The surface this antibody Fv covers is built mostly from the strands of its target and the loops beside them, with aromatic side chains in one area and charged and polar ones nearby. The target is a DUF4367 domain-containing protein from a Candidatus Aenigmatarchaeota archaeon, possibly just one domain of it. All structures here are modelled, and every effect on binding is a computed judgment of the interface, with nothing measured.

Target sequence: MYYRINKLCGREDYSVKFNGKIDSKIVNKILEVLKDFEVKSKSSDSIWLQKGDKRIFVFFYGEILFTNFTKDEVTSIVNSIVG

Starting Fv: VH: EVQLVESGGGLIQPGGSLRLSCAASGLTFIAFYESWVRQAPGKGLEWVSVIDFEGKTNYADSVKGRFTISRDNSKNTLYLQMNSLRAEDTAVYYCARSPGTQYSWGQGTLVTVSS VL: DIQMTQSPSSLSASVGDRVTITCQASQDISYSLNWYQQKPGKAPKLLIYDADYLETGVPSRFSGSGSGTDFTFTISSLQPEDIATYYCQQRYNNRLTFGQGTRLEIK

Modelled complex:
């Protein structure tokens, strides 16, 4: 799965966009990789994960937002999800 | 698909106040940005205000101190309180909600400020 | 604010022509730029997001490219229904500024 990482104009915030939807198999992998994060909210089209001041918003249309992460942390997490 | 419907526009005299509402229908989720955009007759799009998922707000300089963005998540509704209205505030006002960095747009509501 | 400058301000072209509109940001905005189409009396419609991703249901004749400060929007073969005003918008920060718009007419 192809993806692109964009830095957002906020402190350490990143947008990761994929070339397709984030399906249930990818969602399950995300939740496994990030099992130490609390699920703050879950809906039919998005998930909000949080650990301390680190927040991850997974949008099933094909985007993940990371707040208070470094680029290296984001890259490592995304590589663990997509392999 | 989320549908956004603006309401609360109308004719008001300078110095008056209006509150715009933007109701979302369909599936609901935490939006990363919720915003108001306006368009004066025959003019381009102008960003007015934004509220993020943490409740942080920002405003265009032309409306700061007069307009207040807010939301009520229990009603799935975004608001724009407009005070001390001026003729240059005459525009169609659109709301937009984004689950991420993309926006869904409402149909707009017209605000006319004139004597 | 991040200033978004579109060129040209207006454009007239024939059906079947290749149309190109540019947008320049006053600072690096990475890929954080959307393109919208607005037909008279209608709300804006998203065509291109994050510089070069095509929105669902948008015809493939529409495309975007660029990053950083210089962005291009292209209609590969202009159709009569493409009469509209086109806007770019930066989404790099939370002040979501627009370009001034480009009015496209069919000749």
């Amino acid at each position: 799965m192809y993806y692109r990482i964009n830095k957002l104009c906020g402190r350490e915030d990143y947008s990761v966009k994929f070339n397709g939807k984030i399906d249930s198999k990818i969602v399950n992998k995300i939740l496994e990789v990030l099992k130490d994060f609390e699920v703050k909210s879950k809906s039919s089209d998005s998930i909000w994960l949080q650990k301390g001041d680190k927040r991850i918003f997974v949008f099933f249309y094909g985007e993940i937002l990371f707040t208070n992460f470094t680029k290296d942390e984001v890259t490592s997490i995304v590589n663990s999800i997509v392999g | 698909e989320v549908q956004l419907v603006e309401s609360g526009g109308g004719l008001i005299q300078p110095g008056g106040s209006l509150r715009l509402s933007c109701a979302a229908s369909g599936l609901t989720f935490i939006a990363f940005y919720e915003s108001w955009v306006r368009q004066a007759p025959g003019k381009g799009l102008e960003w007015v205000s934004v509220i993020d998922f943490e409740g942080k707000t920002n405003y265009a300089d032309s409306v700061k101190g007069r307009f207040t963005i807010s939301r009520d998540n229990s009603k799935n509704t975004l608001y724009l309180q407009m005070n001390s209205l001026r003729a240059e505030d005459t525009a169609v006002y659109y709301c937009a909600r984004s689950p991420g960095t993309q926006y869904s747009w409402g149909q707009g509501t017209l605000v006319t400020v004139s004597s | 604010d991040i200033q978004m400058t579109q060129s040209p301000s207006s454009l007239s072209a024939s059906v079947g022509d290749r149309v190109t509109i540019t947008c320049q940001a006053s600072q690096d905005i990475s890929y954080s730029l959307n393109w919208y189409q607005q037909k008279p009396g209608k709300a804006p419609k998203l065509l291109i997001y994050d510089a070069d991703y095509l929105e669902t249901g948008v015809p493939s004749r529409f495309s975007g490219s660029g990053s950083g400060t210089d962005f291009t929007f292209t209609i590969s073969s202009l159709q009569p229904e493409d009469i509209a005003t086109y806007y770019c918008q930066q989404r790099y920060n939370n002040r979501l500024t627009f370009g001034q718009g480009t009015r496209l007419e069919i000749k």

Binder residues carry H: for the heavy chain or L: for the light chain, and target residues have no prefix. Numbering is sequential along each chain and follows no antibody scheme. Each round makes substitutions in the template, the best design so far, and is compared with it.

At the start, H:I30, H:F32, H:F53 and H:P99 lie against a patch formed by W48, F57, F59, L65 and R55. The light chain faces R4, N6 and K17, with L:D50 and L:D52 supplying salt bridges.

Round 1 makes L:S32->E/L:R91->D, in CDR-L1 and CDR-L3, where neither original residue holds a steady contact with the target. Introduced into this binder, the pair is a predicted improvement for binding and becomes the template. Both new carboxylates form salt bridges with K17, and L:E32 takes over a hydrogen bond to N6 from L:D50. L:Y49 gains a hydrogen bond to the F18 backbone, and L:Y53 extends onto F18 and N19. Replacing a positive charge and adding acids probably suits the lysine, though the credit cannot be divided.

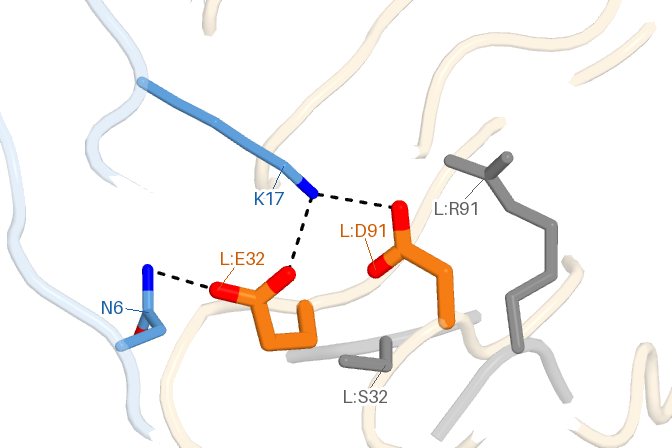
L:S32->E/L:R91->D beside N6 and K17, with old side chains in gray, new ones in orange and target residues in blue. In every panel, a dashed line is a polar contact in that particular model; a bond that most other predictions lack is treated as absent in the text.

Round 2 tries L:E32->Q/L:Y49->F. L:E32 bonds to N6 and K17, while the framework residue L:Y49 hydrogen-bonds to the F18 backbone. Swapped into the template, the pair does not appreciably alter predicted binding and is not kept. L:Q32 only rests against N6, and L:F49 just grazes F18. L:D50 recovers its hydrogen bond to N6, which may help offset the lost polar contacts.

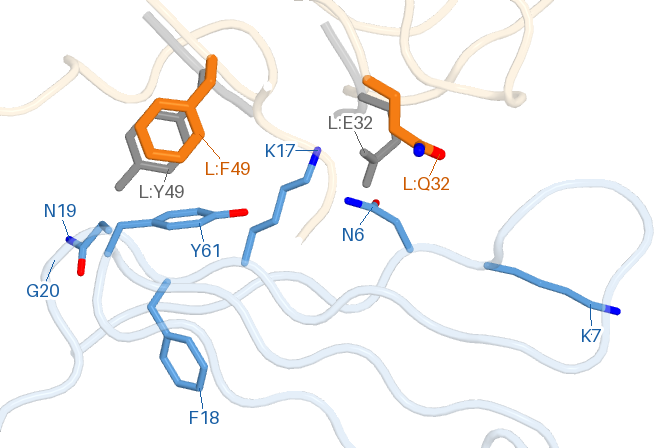
L:E32->Q/L:Y49->F with N6, K17, F18 and neighboring target residues.

Round 3 turns to CDR-H1 and CDR-H2 with H:F32->L/H:F53->W. H:F32 sits against L8, F57, L65 and T67, and H:F53 against R55 and T67. The expectation is that these substitutions leave binding about the same, so the template stands. H:L32 settles on F57 and F59, while H:W53 makes only faint contact with R55. This patch seems to accept some reshuffling of hydrophobic side chains.

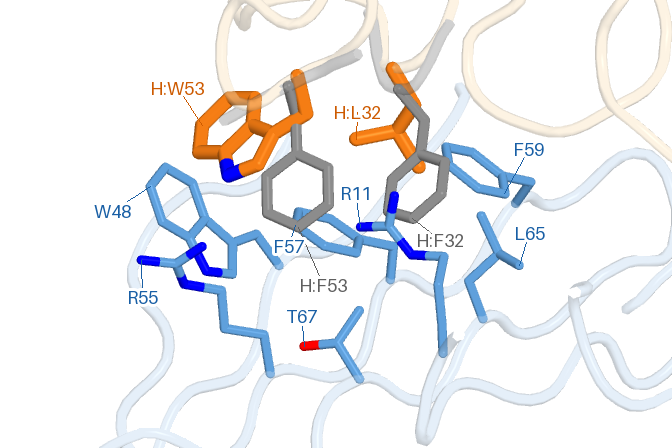
H:F32->L/H:F53->W among R55, F57, F59, L65 and T67.

Round 4 tests H:T101->S in CDR-H3, where the threonine hydrogen-bonds to K17 and, through both side chain and backbone, to E63. In the model this is a neutral change for binding, and it is not carried forward. Serine keeps the bonds to E63 and touches K17 without bonding to it. The threonine methyl group apparently adds little.

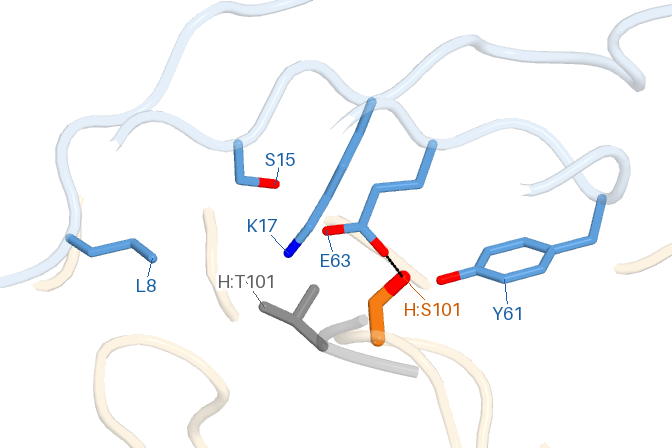
H:T101->S near K17, Y61 and E63.

Round 5 combines H:F29->V/L:D91->Y. H:F29, in CDR-H1, lies across S41, K42, S43, S46 and W48, and L:D91 pairs with K17. The change is predicted to impair binding and is dropped. The smaller valine reaches only S46 and F59, and L:Y91 offers K17 a hydrogen bond in place of a salt bridge. L:E32 also loses its bonds to N6 and K17, and L:Y49 its bond to F18. Reduced packing, a disrupted network around K17, or both could be responsible.

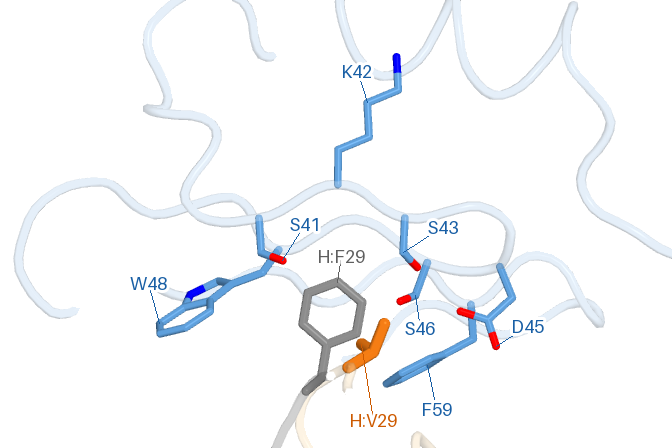
H:F29->V with S41, K42, S43, S46, W48 and F59.

Round 6 makes L:Y31->R/L:Y49->F. L:Y31, in CDR-L1, leans on R4, and L:Y49 bonds to the F18 backbone. The prediction is that the pair greatly weakens binding, and it is discarded. The model cannot place the binder reliably, so there are no new contacts to read. Since L:F49 is tolerated in round 2, suspicion falls on an arginine placed next to R4, although that substitution is not tested alone.

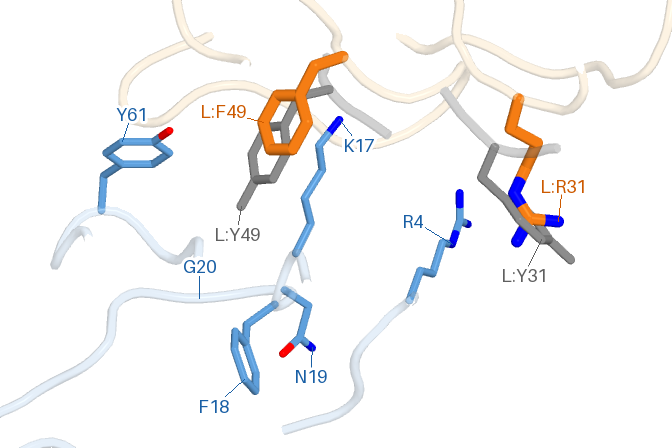
L:Y31->R/L:Y49->F with R4, K17 and F18.

Round 7 tries L:E32->L alone, replacing the glutamate that bonds to N6 and K17. Introduced into the template, it is computed to be neutral for binding and is not adopted. Leucine still lies against N6, and L:D50 again picks up the hydrogen bond to that residue. As in round 2, the charge at L:32 looks dispensable, perhaps because L:D50 and L:D91 remain beside K17.

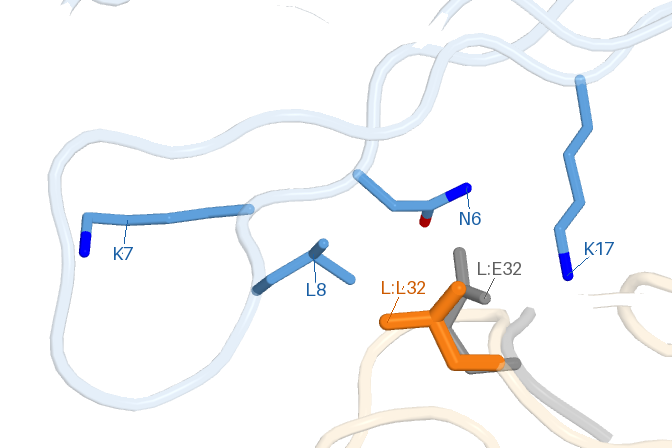
L:E32->L beside N6 and K17.

Round 8 makes H:Q102->E/L:Y31->D/L:E32->L. H:Q102, in CDR-H3, touches Y61, L:Y31 touches R4, and L:E32 bonds to N6 and K17. Together the substitutions impair modelled binding, and the template is retained. H:E102 stays on Y61 and L:L32 on N6, while L:D31 bridges to R4 and hydrogen-bonds to N6. However, L:D50 loses its salt bridge to R4, L:D91 its bridge to K17, and L:Y49 its bond to F18. L:L32 is neutral alone, so the added acids, or the combination, may be unsettling existing pairs.

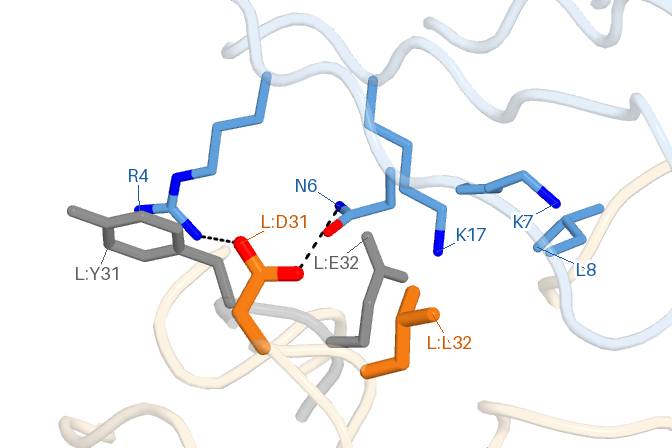
L:Y31->D/L:E32->L with R4, N6 and K17.

Round 9 tests L:Y53->F in CDR-L2, where the tyrosine lies against R4, K17, F18 and N19. The substitution is expected to strengthen binding and enters the template. Phenylalanine keeps those contacts and also reaches Y2, while H:T101 loses its hydrogen bond to K17. The ring probably seats better without a hydroxyl to accommodate, against a surface that includes the aliphatic parts of the arginine and lysine side chains.

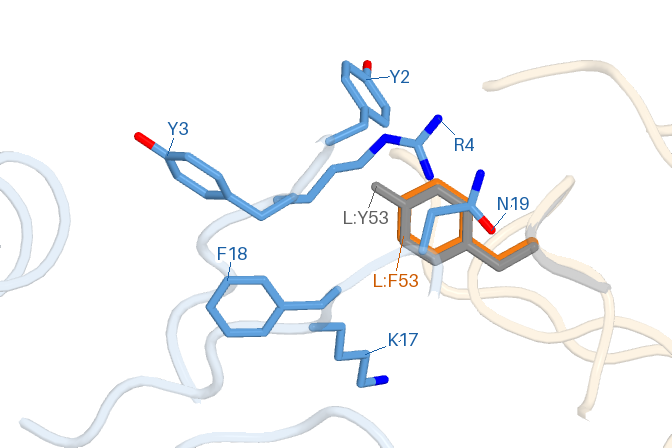
L:Y53->F among Y2, R4, K17, F18 and N19.

Round 10 makes L:E32->Y/L:N94->S. L:E32 bonds to N6 and K17, whereas L:N94, in CDR-L3, has no persistent target contact. The pair is a large predicted setback for binding and is left behind. L:Y32 still hydrogen-bonds to N6, and L:S94 stays clear of the target. H:T101 regains its bond to K17, but L:D50 and L:F53 no longer pack against that lysine. Because glutamine and leucine are tolerated at L:32, crowding by the ring is a likelier cause than the lost charge, though L:S94 may contribute.

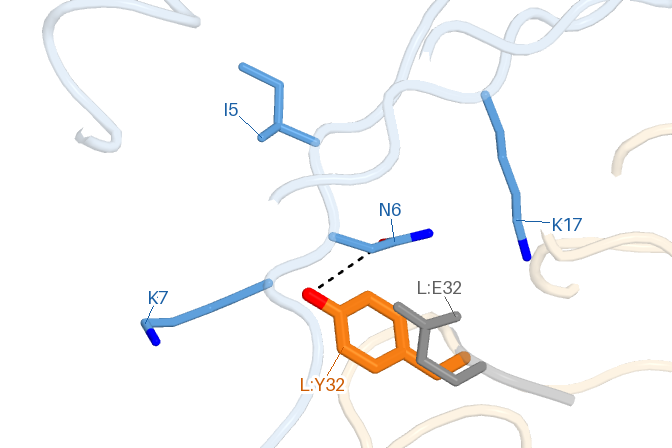
L:E32->Y with N6, K7 and K17.

Round 11 tries L:E55->H, at a CDR-L2 position without a steady target contact. Swapped into the template, it makes no real difference to predicted binding and is not kept. The histidine finds no lasting partner either, which fits the outcome. Elsewhere, H:F53 slips off R55 at no apparent cost.

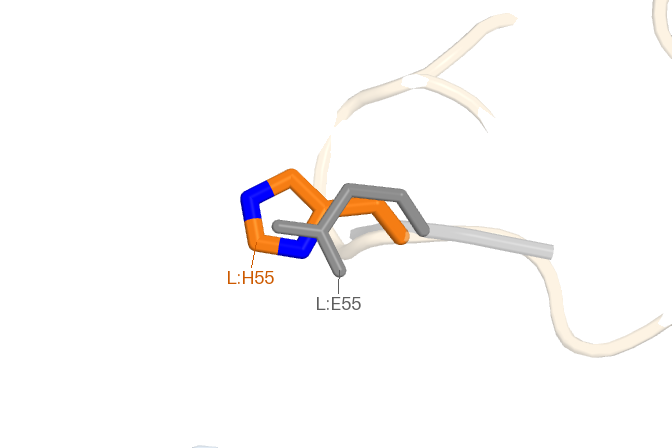
L:E55->H, with no target residue close enough to be drawn.

Round 12 makes L:F53->D, replacing the ring that rests on Y2, R4, K17, F18 and N19. The model indicates that this greatly weakens binding, so phenylalanine stays. No reliable bound arrangement emerges. Although R4 and K17 are positive, a short carboxylate probably cannot substitute for the broad packing surface of the ring.

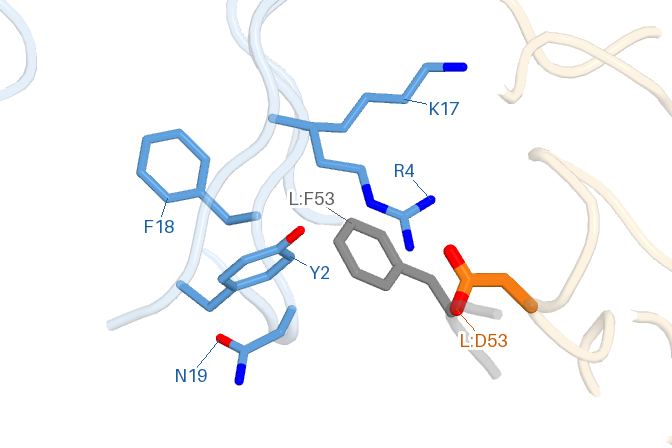
L:F53->D with Y2, R4, K17, F18 and N19.

Round 13 makes H:D52->E/H:E54->D/L:E55->H. In the template, both CDR-H2 acids form salt bridges with R11, and L:E55 has no regular partner. The set is a predicted improvement for binding, and all three are carried forward. H:E52 and H:D54 still bridge to R11, and L:H55 makes no steady contact, so the contacts do not explain the gain. With L:H55 neutral alone in round 11, a better fit of the exchanged acids around R11 is plausible but unproven.

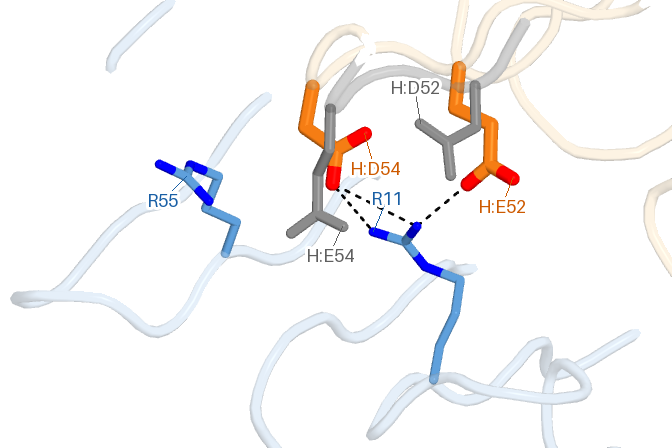
H:D52->E/H:E54->D beside R11 and R55.

Round 14 tests H:Q102->M/L:D91->E. H:Q102 rests on Y61, and L:D91 pairs with K17. The change boosts computed binding and gives a new template. H:M102 has no consistent target contact, while L:E91 keeps the K17 salt bridge despite coming close to the like-charged E63. H:T101 lets go of E63, and H:I30 gains packing against S41, K42 and S46. The benefit may come from a small resettling of the interface, and neither substitution can be credited alone.

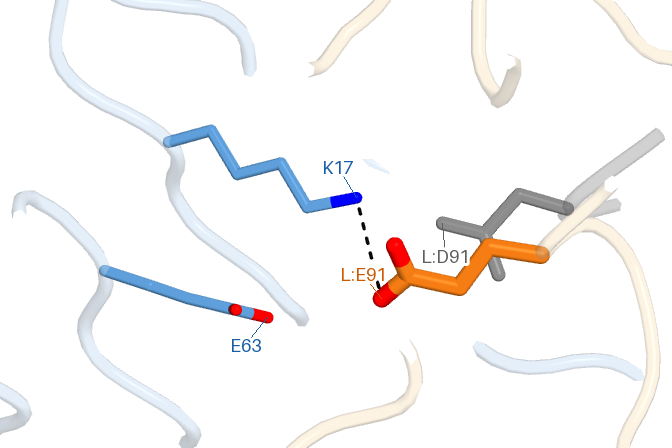
L:D91->E with K17 and E63.

Round 15 makes H:S98->Y/H:P99->R/L:D50->Q. In CDR-H3, H:S98 only brushes F59, and H:P99 sits on F59, Y61 and E63. L:D50, in CDR-L2, bridges to both R4 and K17. The set is expected to weaken binding and is not adopted. The binder shifts, with H:Y98 hydrogen-bonding to K17 and E63 and H:R99 bridging to D45. L:Q50 keeps a backbone bond to R4 and bonds to N6, but cannot form salt bridges. H:I30 leaves S41, K42 and S46. The new contacts, including H:F53 on L65 and H:M102 on Y61, apparently fail to repay these losses.

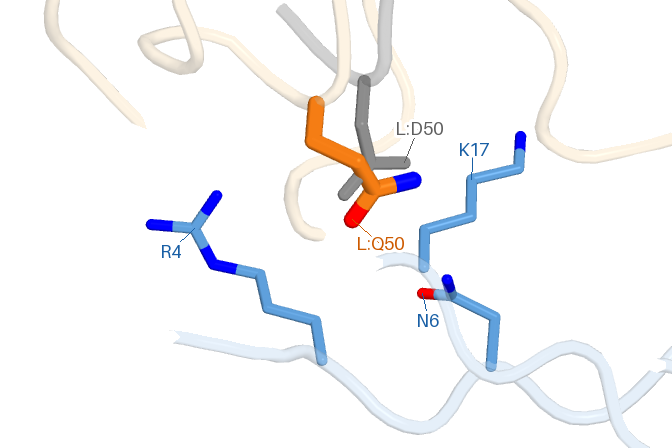
L:D50->Q with R4, N6 and K17.

Round 16 tries L:F53->L, again at the ring spanning Y2, R4, K17, F18 and N19. Introduced into this binder, it is a large setback for modelled binding and is discarded. Leucine touches only K17 and N19, and H:I30 loses S41, K42 and S46. Taken with the tyrosine and aspartate variants, this suggests that the site needs a flat aromatic ring and that hydrophobicity alone is insufficient.

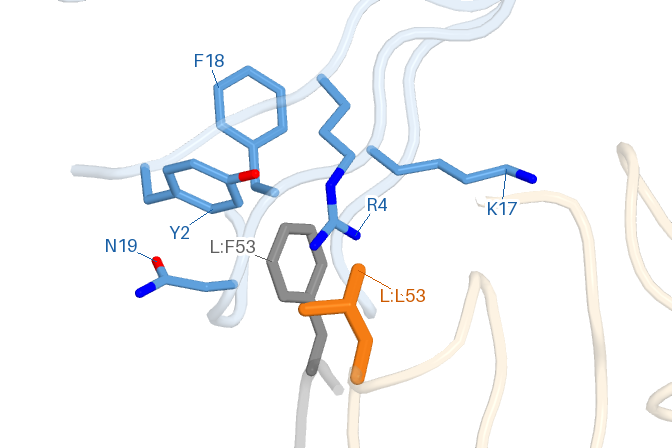
L:F53->L among Y2, R4, K17, F18 and N19.

Round 17 makes L:E91->L, replacing the acid that pairs with K17 and lies near E63. Swapped into the template, it severely impairs predicted binding and is not kept. Leucine has no stable target contact, and H:I30 again loses S41, K42 and S46. The salt bridge seems to be worth much more than any relief from repulsion by E63, consistent with the setback in round 5, which also removes this acid.

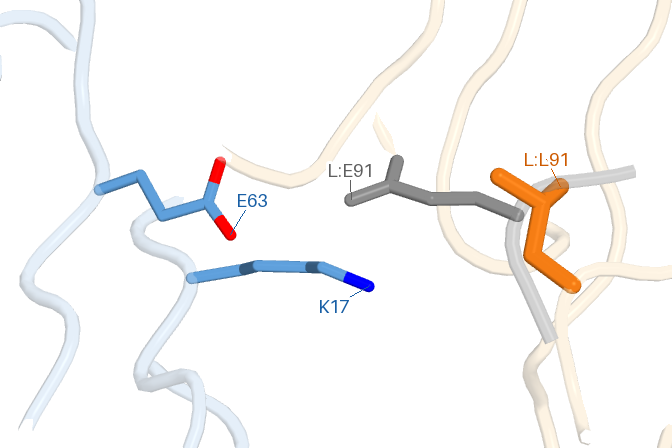
L:E91->L beside K17 and E63.

The best design overall is the template from round 14, which differs from the start by H:D52->E/H:E54->D/H:Q102->M/L:S32->E/L:Y53->F/L:E55->H/L:R91->E. It is predicted to bind far better than the starting Fv, and its interface is modelled with confidence.

Final Fv: VH: EVQLVESGGGLIQPGGSLRLSCAASGLTFIAFYESWVRQAPGKGLEWVSVIEFDGKTNYADSVKGRFTISRDNSKNTLYLQMNSLRAEDTAVYYCARSPGTMYSWGQGTLVTVSS VL: DIQMTQSPSSLSASVGDRVTITCQASQDISYELNWYQQKPGKAPKLLIYDADFLHTGVPSRFSGSGSGTDFTFTISSLQPEDIATYYCQQEYNNRLTFGQGTRLEIK

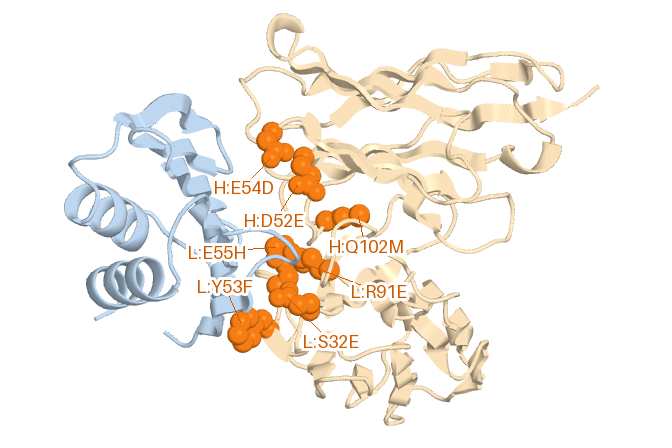
The whole final complex, with the target in pale blue, the binder in pale orange and side chains that differ from the start as orange spheres.

On the light chain, the predictions favor acids around K17 and R4 together with an aromatic ring. The clearest preferences are a carboxylate at L:91 to pair with K17 and phenylalanine at L:53 to cover Y2, R4, K17, F18 and N19. L:D50 and L:Y31 are best retained, although each is changed only alongside other substitutions. L:32 is more forgiving and accepts glutamate, glutamine or leucine against N6.

On the heavy chain, the favored design places H:I30, H:F32, H:F53 and H:P99 on the hydrophobic surface around W48, F57, F59 and L65, with some latitude at H:32 and H:53. H:E52 and H:D54 pair with R11, and H:T101 and H:Y103 add hydrogen bonds to Y61 and D45, respectively.

The predictions argue most directly against leucine or aspartate at L:53 and against losing the acid at L:91. With less certainty, they also disfavor a positive charge facing R4, a bulky ring at L:32, a smaller side chain at H:29, and extra salt bridges that come at the expense of existing ones.